# Fitting a helical minibinder to a PqqD family protein

The site on this target, a PqqD family protein from Phyllobacteriaceae, mixes greasy surface with negative charge. Aliphatic and aromatic side chains lie across its strands and an adjoining helical stretch, with aspartates and glutamates around them. A binder has to cover the nonpolar surface while leaving the charged groups either water or a partner.

Target sequence: MESNKYECVYRLANKDVASEEFDGEFVVLDLNNGRYYSMDGSAAIVWKALTEGSSPNHLAAACEDAGHFVPETIYGFCDQLESYGLLVPTTDRSDIALPLALAQAIRSKQLPPETTMFDDLAELMMADPIHEVDEAEGWPVRKPVPNGAAD

Starting minibinder, 90 residues: SSKKELKKAKKRFEKLYKKSKKLVKEVEEKFAGQLGNKMIKVILFAIDVNQKRAEEVYESLKEGELTTKQIQKASDNLEKQVKYMEDLLQ

Predicted starting complex, target first:
């Protein structure tokens, strides 16, 4: 049986996506296109849960019991994060239950997860030229292979 | 020649990189007392991420692993960061 991506662990899409938490909110930088994303409320909870190894299914189950929005809203937001190139599912099934604090937090949120995209700091964004030579932008060159684990 | 262009590109990046390192320290010092401001935190986060990228480029440049085009693109991006930081320090 084919694995459903919503039961799997997610990770940052690539090394050119950076994330930092500020007072329970997240800022995510995409160095590939000079965009950054702000995530607060339920979006911050989803981002934290996914980056810590819980699955979309874990989040959806928490919302189904007593949340203020339908589980499909969680899946839609996860798809949006993937479509922006911020997170991707792995092939590893998640066995990390959603921490109680995050389950309580997401259930208490009345508004569905949303993220706001900004590009007003694009001047500070630098794409990694070592890993960009896959398209017609440059000449072929041997790329260094990153060592170690993701992120 | 292409060797002359590569050497010129390397010198340009190295100059920008040394300048950017100095400016990052000055920006961090200027704003050290303002870390309660969310926008300051976001700007400093972006600056730190980009400086880490510039360092990776610098290491690859020292190993002779970059084309002239890659170095020029990295220099163009780093120059924008340098100008942004200079404006912050005004």
């Amino acid at each position: 049986m084919e694995s459903n991506k919503y039961e799997c662990v997610y990770r940052l899409a690539n090394k050119d996506v950076a994330s930092e938490e500020f007072d329970g909110e997240f800022v995510v930088l995409d160095l590939n296109n000079g965009r950054y994303y702000s995530m607060d409320g339920s979006a911050a909870i989803v981002w934290k849960a996914l980056t810590e190894g819980s699955s979309p299914n874990h989040l959806a189950a928490a919302c189904e019991d007593a949340g203020h929005f339908v589980p499909e809203t969680i899946y839609g937001f996860c798809d949006q994060l993937e479509s922006y190139g911020l997170l991707v599912p792995t092939t590893d099934r998640s066995d990390i239950a959603l921490p109680l604090a995050l389950a309580q937090a997401i259930r208490s949120k009345q508004l569905p997860p949303e993220t706001t995209m900004f590009d007003d700091l694009a001047e500070l964004m630098m794409a990694d030229p070592i890993h960009e030579v896959d398209e017609a932008e440059g000449w072929p060159v041997r790329k260094p292979v990153p060592n170690g684990a993701a992120d | 020649s292409s060797k002359k262009e590569l050497k010129k590109a390397k010198k340009r990046f190295e100059k920008l990189y040394k300048k950017s390192k100095k400016l990052v320290k000055e920006v961090e010092e200027k704003f050290a007392g303002q870390l309660g401001n969310k926008m300051i935190k976001v700007i400093l986060f972006a600056i730190d991420v980009n400086q880490k990228r510039a360092e990776e480029v610098y290491e690859s440049l020292k190993e002779g692993e970059l084309t002239t085009k890659q170095i020029q693109k990295a220099s163009d991006n780093l120059e924008k960061q340098v100008k942004y930081m200079e404006d912050l320090l005004q």

Every structure and binding outcome here comes from computation, with no experiment behind it. Each mutant carries one edit to the parent, meaning the best design so far. The binder meets the target mainly through its helices 2 and 3, and edited residues are always the binder's.

## Helix 2 against the target's strands

Val42 to Met is predicted to make the binder far less potent than the parent at binding the target. On helix 2, methionine rests against target Val27 and Tyr36 just as valine does, but binder Ala46 loses touch with target Leu124. The longer, more flexible chain may fit this space poorly, though the contacts hardly explain so large a drop. Val42 stays.

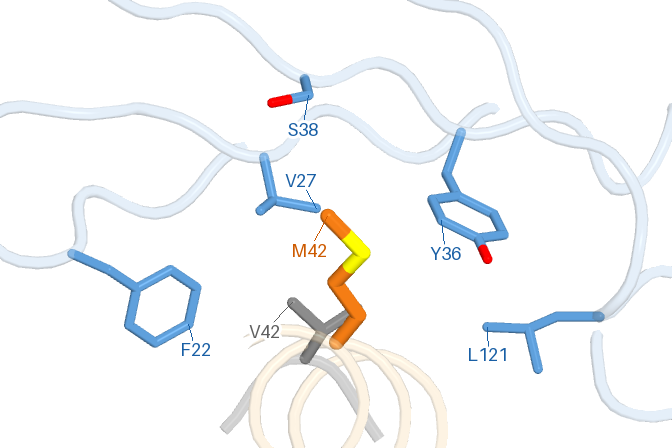
Val42 to Met, with the old side chain in gray, the new one in orange, and target Phe22, Val27, Tyr36, Ser38 and Leu121 in blue. These views use one predicted model apiece and draw its polar contacts as dashes; only those that persist from model to model count as bonds in the text.

For Phe45 to Gly, computed affinity is diminished versus the parent. The phenyl ring on helix 2 spreads over target Ala18, Ser19, Glu20, Phe22, Val27 and Leu29, whereas glycine only grazes Phe22 and Val27. The binder shifts and finds new contacts with target Phe22 and Asp40, but its residues 41 to 43 each lose some packing. Removing the ring probably uncovers the strands, and glycine may also loosen the helix. The edit is dropped.

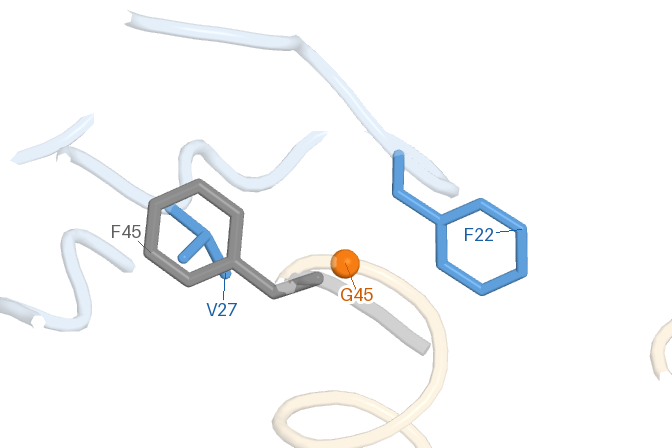
Phe45 to Gly near target Phe22 and Val27, with the old binder laid onto the new pose.

## Around target Glu123 and Leu124

For the Ile47 to Leu mutant, the modelled interface binds better than the parent's. This helix 2 residue actually touches target Leu124 more lightly than before. Elsewhere, binder Val42 gains target Leu121, binder Arg53 hydrogen-bonds to the backbone of target Met126, and binder Glu56 no longer sits near the like charge of target Asp128. The benefit therefore seems indirect, perhaps helped by leucine's greater preference for helices. This mutant becomes the parent.

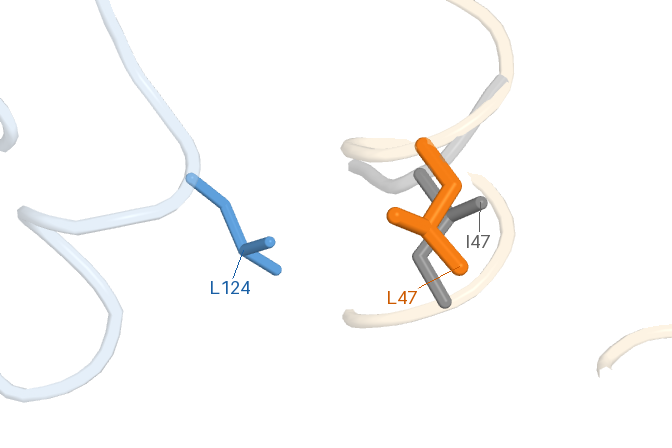
Ile47 to Leu beside target Leu124.

Relative to the new parent, Lys80 to Arg leaves the predicted association essentially unaltered. The lysine, on helix 3, has no consistent partner in this parent, and arginine only brushes target Glu123. Binder Asn50 gains contacts along target Leu124 to Met126, while binder Val42 and Lys73 lose some packing. Exchanging positive side chains at this edge appears to matter little, and Lys80 stays.

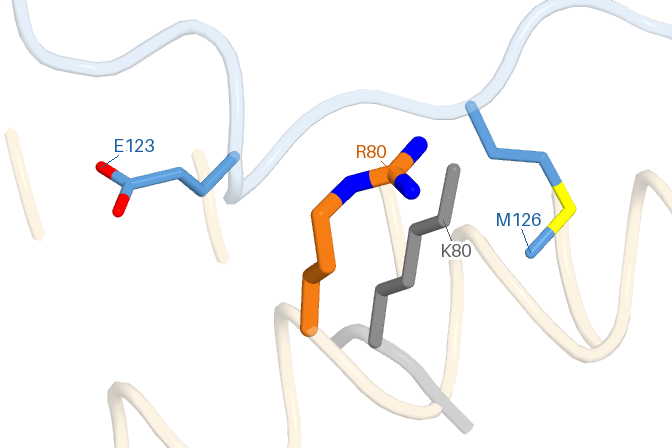
Lys80 to Arg with target Glu123 and Met126.

## The charged rim

Lys41 to Arg is expected to leave the binder about as potent as the parent. From helix 2, lysine lies against target Phe22 and forms a salt bridge with target Asp23. Arginine keeps the ring contact but not the bridge, and a few binder contacts elsewhere also lapse. That ion pair may be worth little, as is common where water competes for the charges. The parent is unchanged.

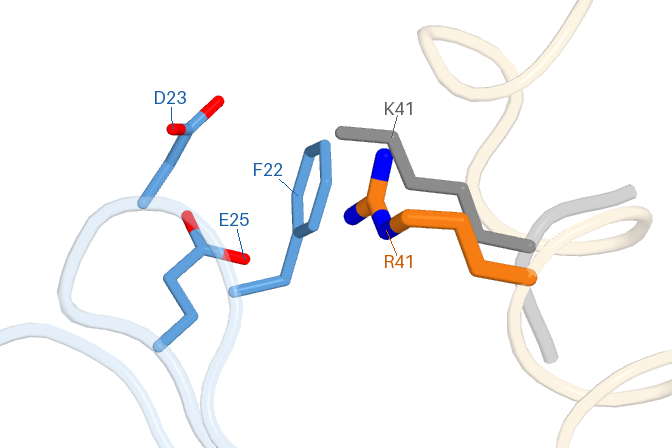
Lys41 to Arg with target Phe22, Asp23 and Glu25.

With Arg53 to His, predicted affinity is roughly retained from the parent. Arginine, further along helix 2, pairs with target Asp16, lies against Leu31 and Asp128, and hydrogen-bonds to the Met126 backbone. Histidine keeps only the Asp128 contact, and the binder repositions. The contacts do not explain why these losses cost so little. Arg53 stays.

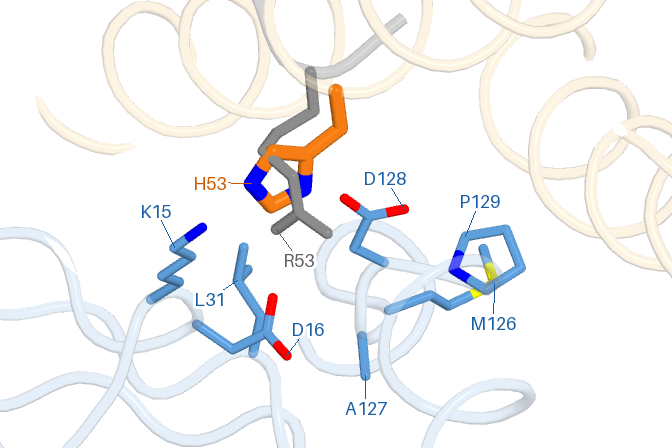
Arg53 to His among target Lys15, Asp16, Leu31, Met126 and Asp128.

## Helix 3 near target Pro129

For the Asn77 to Tyr mutant, the computed interface binds worse than the parent's. Asparagine touches target Met126, and tyrosine keeps that contact while adding Pro129. However, binder Arg53 loses its hydrogen bond to the target backbone. That bond also disappears in neutral mutants, so poor accommodation of the bulky ring may be the better explanation. The edit is set aside.

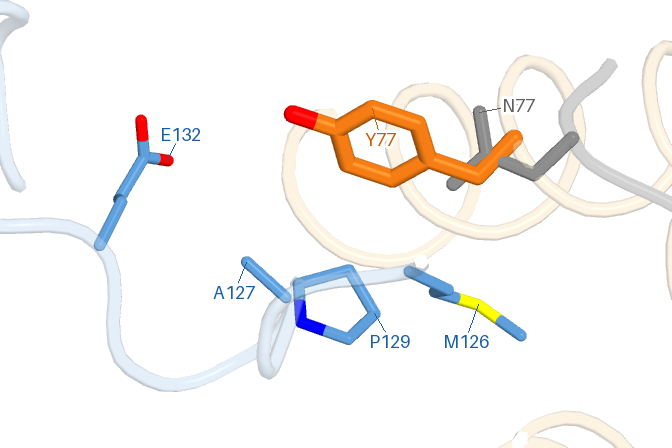
Asn77 to Tyr with target Met126, Ala127, Pro129 and Glu132.

Compared with the parent, Ala74 to Ser does not appreciably alter the modelled association. Alanine's methyl group sits on target Pro129, while serine skims Pro129 and Ile130. A small polar group seems tolerable here, but the hydroxyl finds no hydrogen bond on the target. Ala74 remains.

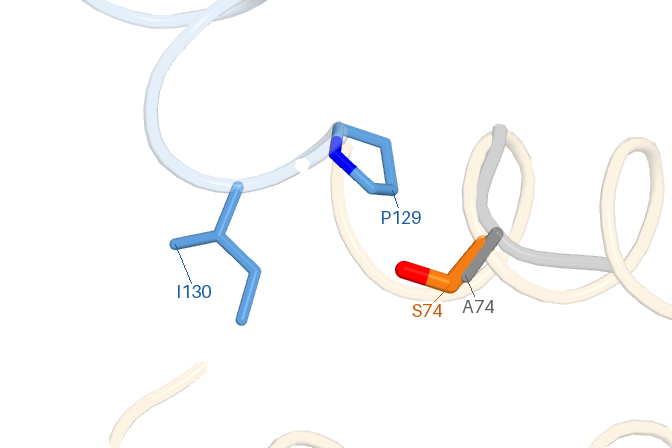
Ala74 to Ser beside target Pro129 and Ile130.

## The middle of helix 2

Val42 to Ile is predicted to yield a binder about equal in potency to the parent. Isoleucine holds on to target Val27 and Tyr36 but gives up Leu121. Set beside the methionine result, this suggests that the position accepts an extra carbon if the side chain stays compact and beta-branched. Valine is kept.

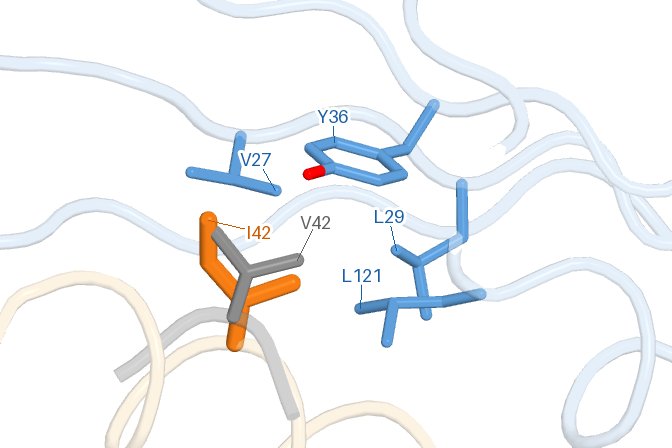
Val42 to Ile with target Val27, Leu29, Tyr36 and Leu121.

For Ile43 to Glu, computed affinity holds near the parent's level. Isoleucine touches target Leu121 and Leu124, and glutamate keeps only Leu121. The position probably lies at the border of the nonpolar patch, where glutamate's methylenes can meet a leucine while its carboxylate stays in water. The edit is not carried forward.

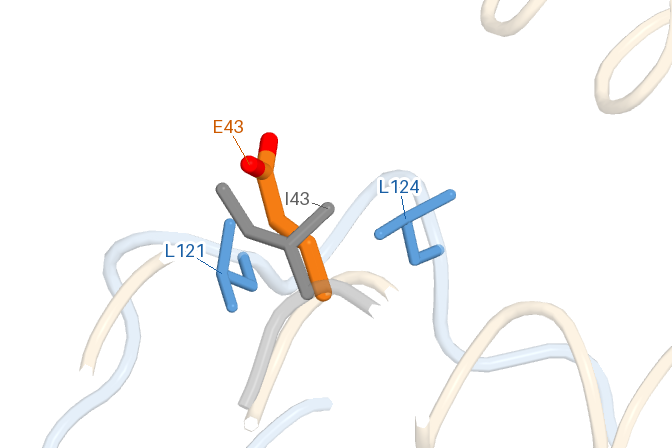
Ile43 to Glu beside target Leu121 and Leu124.

For the Phe45 to Glu mutant, the interface is predicted to bind far worse than the parent's. The mutant cannot be placed reliably on the target, so there are no new contacts to compare with the ring's broad footprint. A carboxylate here would plausibly be costly to bury against target Val27 and Leu29, and could be repelled by target Glu20. Phe45 stays.

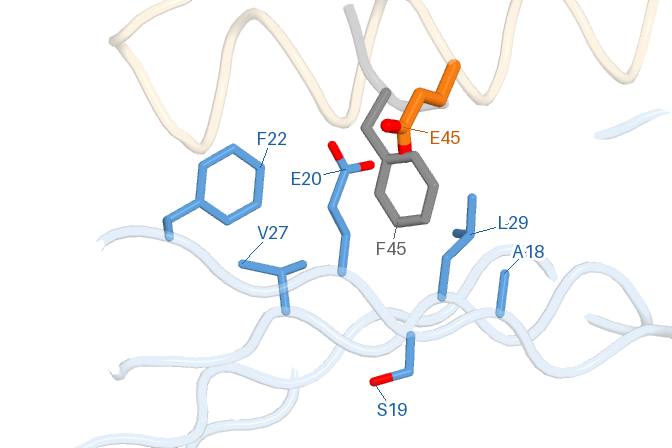
Phe45 to Glu with target Ala18, Ser19, Glu20, Phe22, Val27 and Leu29.

Relative to the parent, Ala46 to Ile strengthens the predicted association. Alanine reaches only target Leu124, whereas isoleucine also meets Leu29, Leu121 and Met125. It appears to fill a greasy hollow between the target's strands and its helical stretch. The binder resettles, giving up some peripheral contacts while its Asn77 gains a hydrogen bond to the backbone of target Asp128. This mutant, carrying Ile46 and Leu47, becomes the parent.

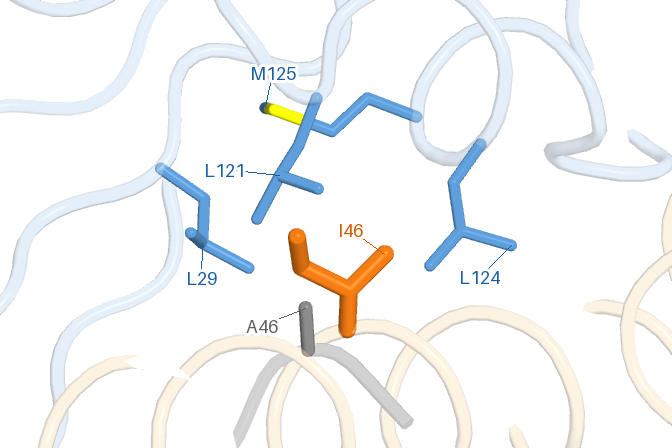
Ala46 to Ile among target Leu29, Leu121, Leu124 and Met125.

Phe45 to Trp is expected to render the binder less potent than this parent. The indole covers the same target residues as the phenyl ring, but the binder moves. Despite some new contacts, binder Lys38 loses its hydrogen bond to target Ser38, binder Met39 leaves target Leu121, and binder Val42 leaves target Tyr36. The larger ring may lever this end of the helix out of place, so size seems to matter along with aromatic character. The edit is dropped.

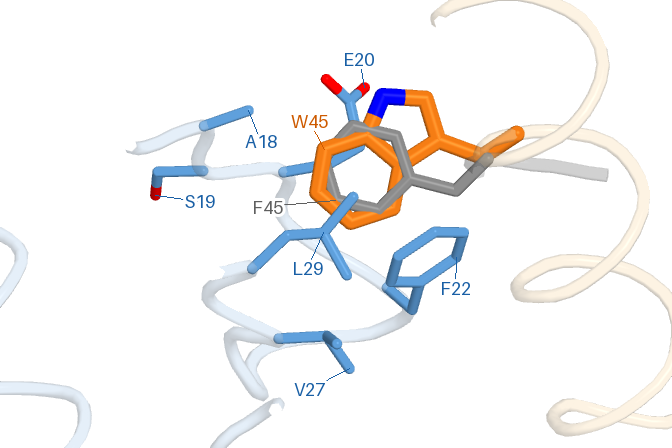
Phase45 position, Phe45 to Trp, with target Ala18, Ser19, Glu20, Phe22, Val27 and Leu29.

## Helix 2 and the target's loops

With Arg53 to Leu, modelled affinity falls below the parent's. In this parent, arginine forms salt bridges with target Asp16 and Asp128, hydrogen-bonds to the Lys15 backbone, and lies against Leu31 and Ile130. Leucine makes only glancing contact with target Leu31 and Trp139. The binder shifts, and its Asn77 loses the bond to target Asp128. Histidine's neutral result suggests that these acidic surroundings prefer a polar residue without strictly needing arginine, though that mutant has a different parent. Arg53 is kept.

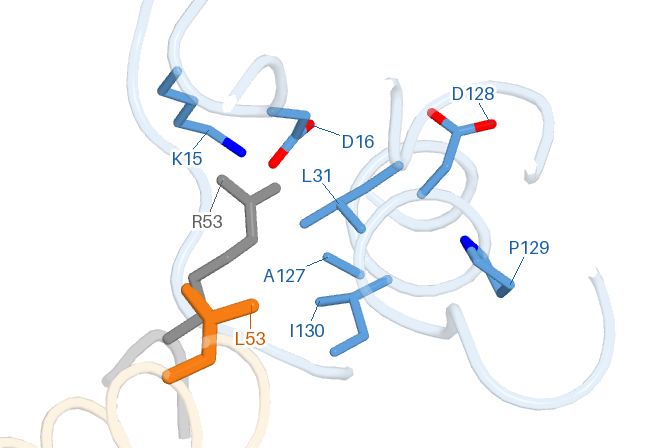
Arg53 to Leu among target Lys15, Asp16, Leu31, Asp128 and Ile130.

For the Val57 to Tyr mutant, the computed interface binds much like the parent's. Valine rests on target Pro129, and tyrosine reaches Ile130 and Val133 instead. Binder Arg53 meanwhile exchanges packing against target Asp16 for Pro129. This looks like an even trade of peripheral contacts, and Val57 stays.

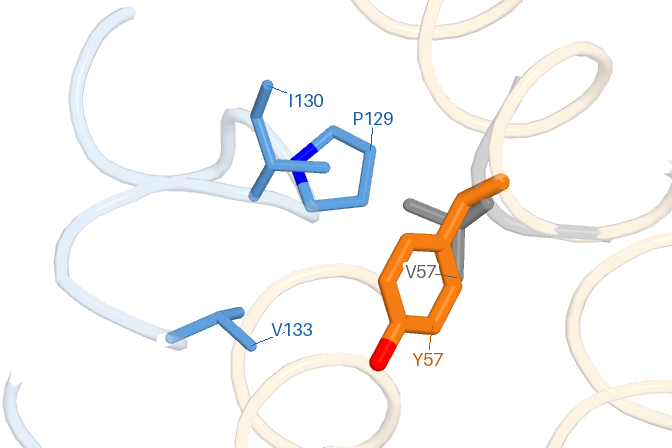
Val57 to Tyr with target Pro129, Ile130 and Val133.

## The whole interface

The best design carries Ile47 to Leu and Ala46 to Ile. It is predicted to bind far better than the starting design, and its interface is modelled with confidence.

Final sequence: SSKKELKKAKKRFEKLYKKSKKLVKEVEEKFAGQLGNKMIKVILFILDVNQKRAEEVYESLKEGELTTKQIQKASDNLEKQVKYMEDLLQ

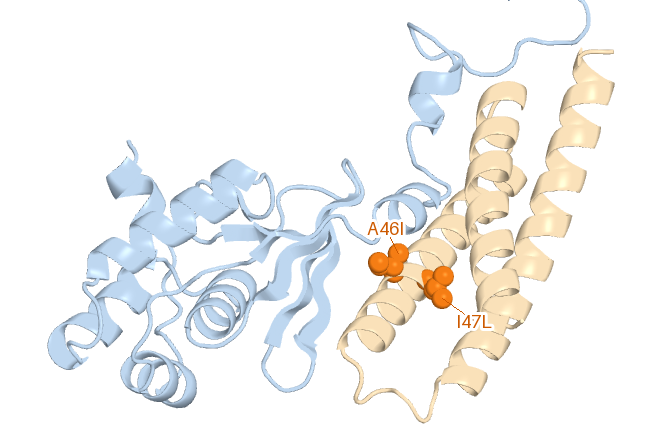
The final complex, with the target in pale blue, the binder in pale orange, and the edited side chains Ile46 and Leu47 as orange spheres.

The predictions favor a closely fitted nonpolar face on binder helix 2. Position 45 does best with phenylalanine across the target's strands, and position 42 with a compact, branched valine or isoleucine. Position 46 benefits from an aliphatic side chain large enough to span target Leu29 and Leu124, while leucine is preferred to isoleucine at 47.

Around that core, the predictions favor polar binder residues facing the target's acidic loops: arginine at 53, or possibly histidine, and asparagine at 77. Binder positions 41, 43, 57, 74 and 80 tolerate the edits tried without predicted gain. The choices to avoid are glycine, glutamate or tryptophan at 45, methionine at 42, leucine at 53 and tyrosine at 77. Added bulk appears to help only where the target leaves a nonpolar space to fill.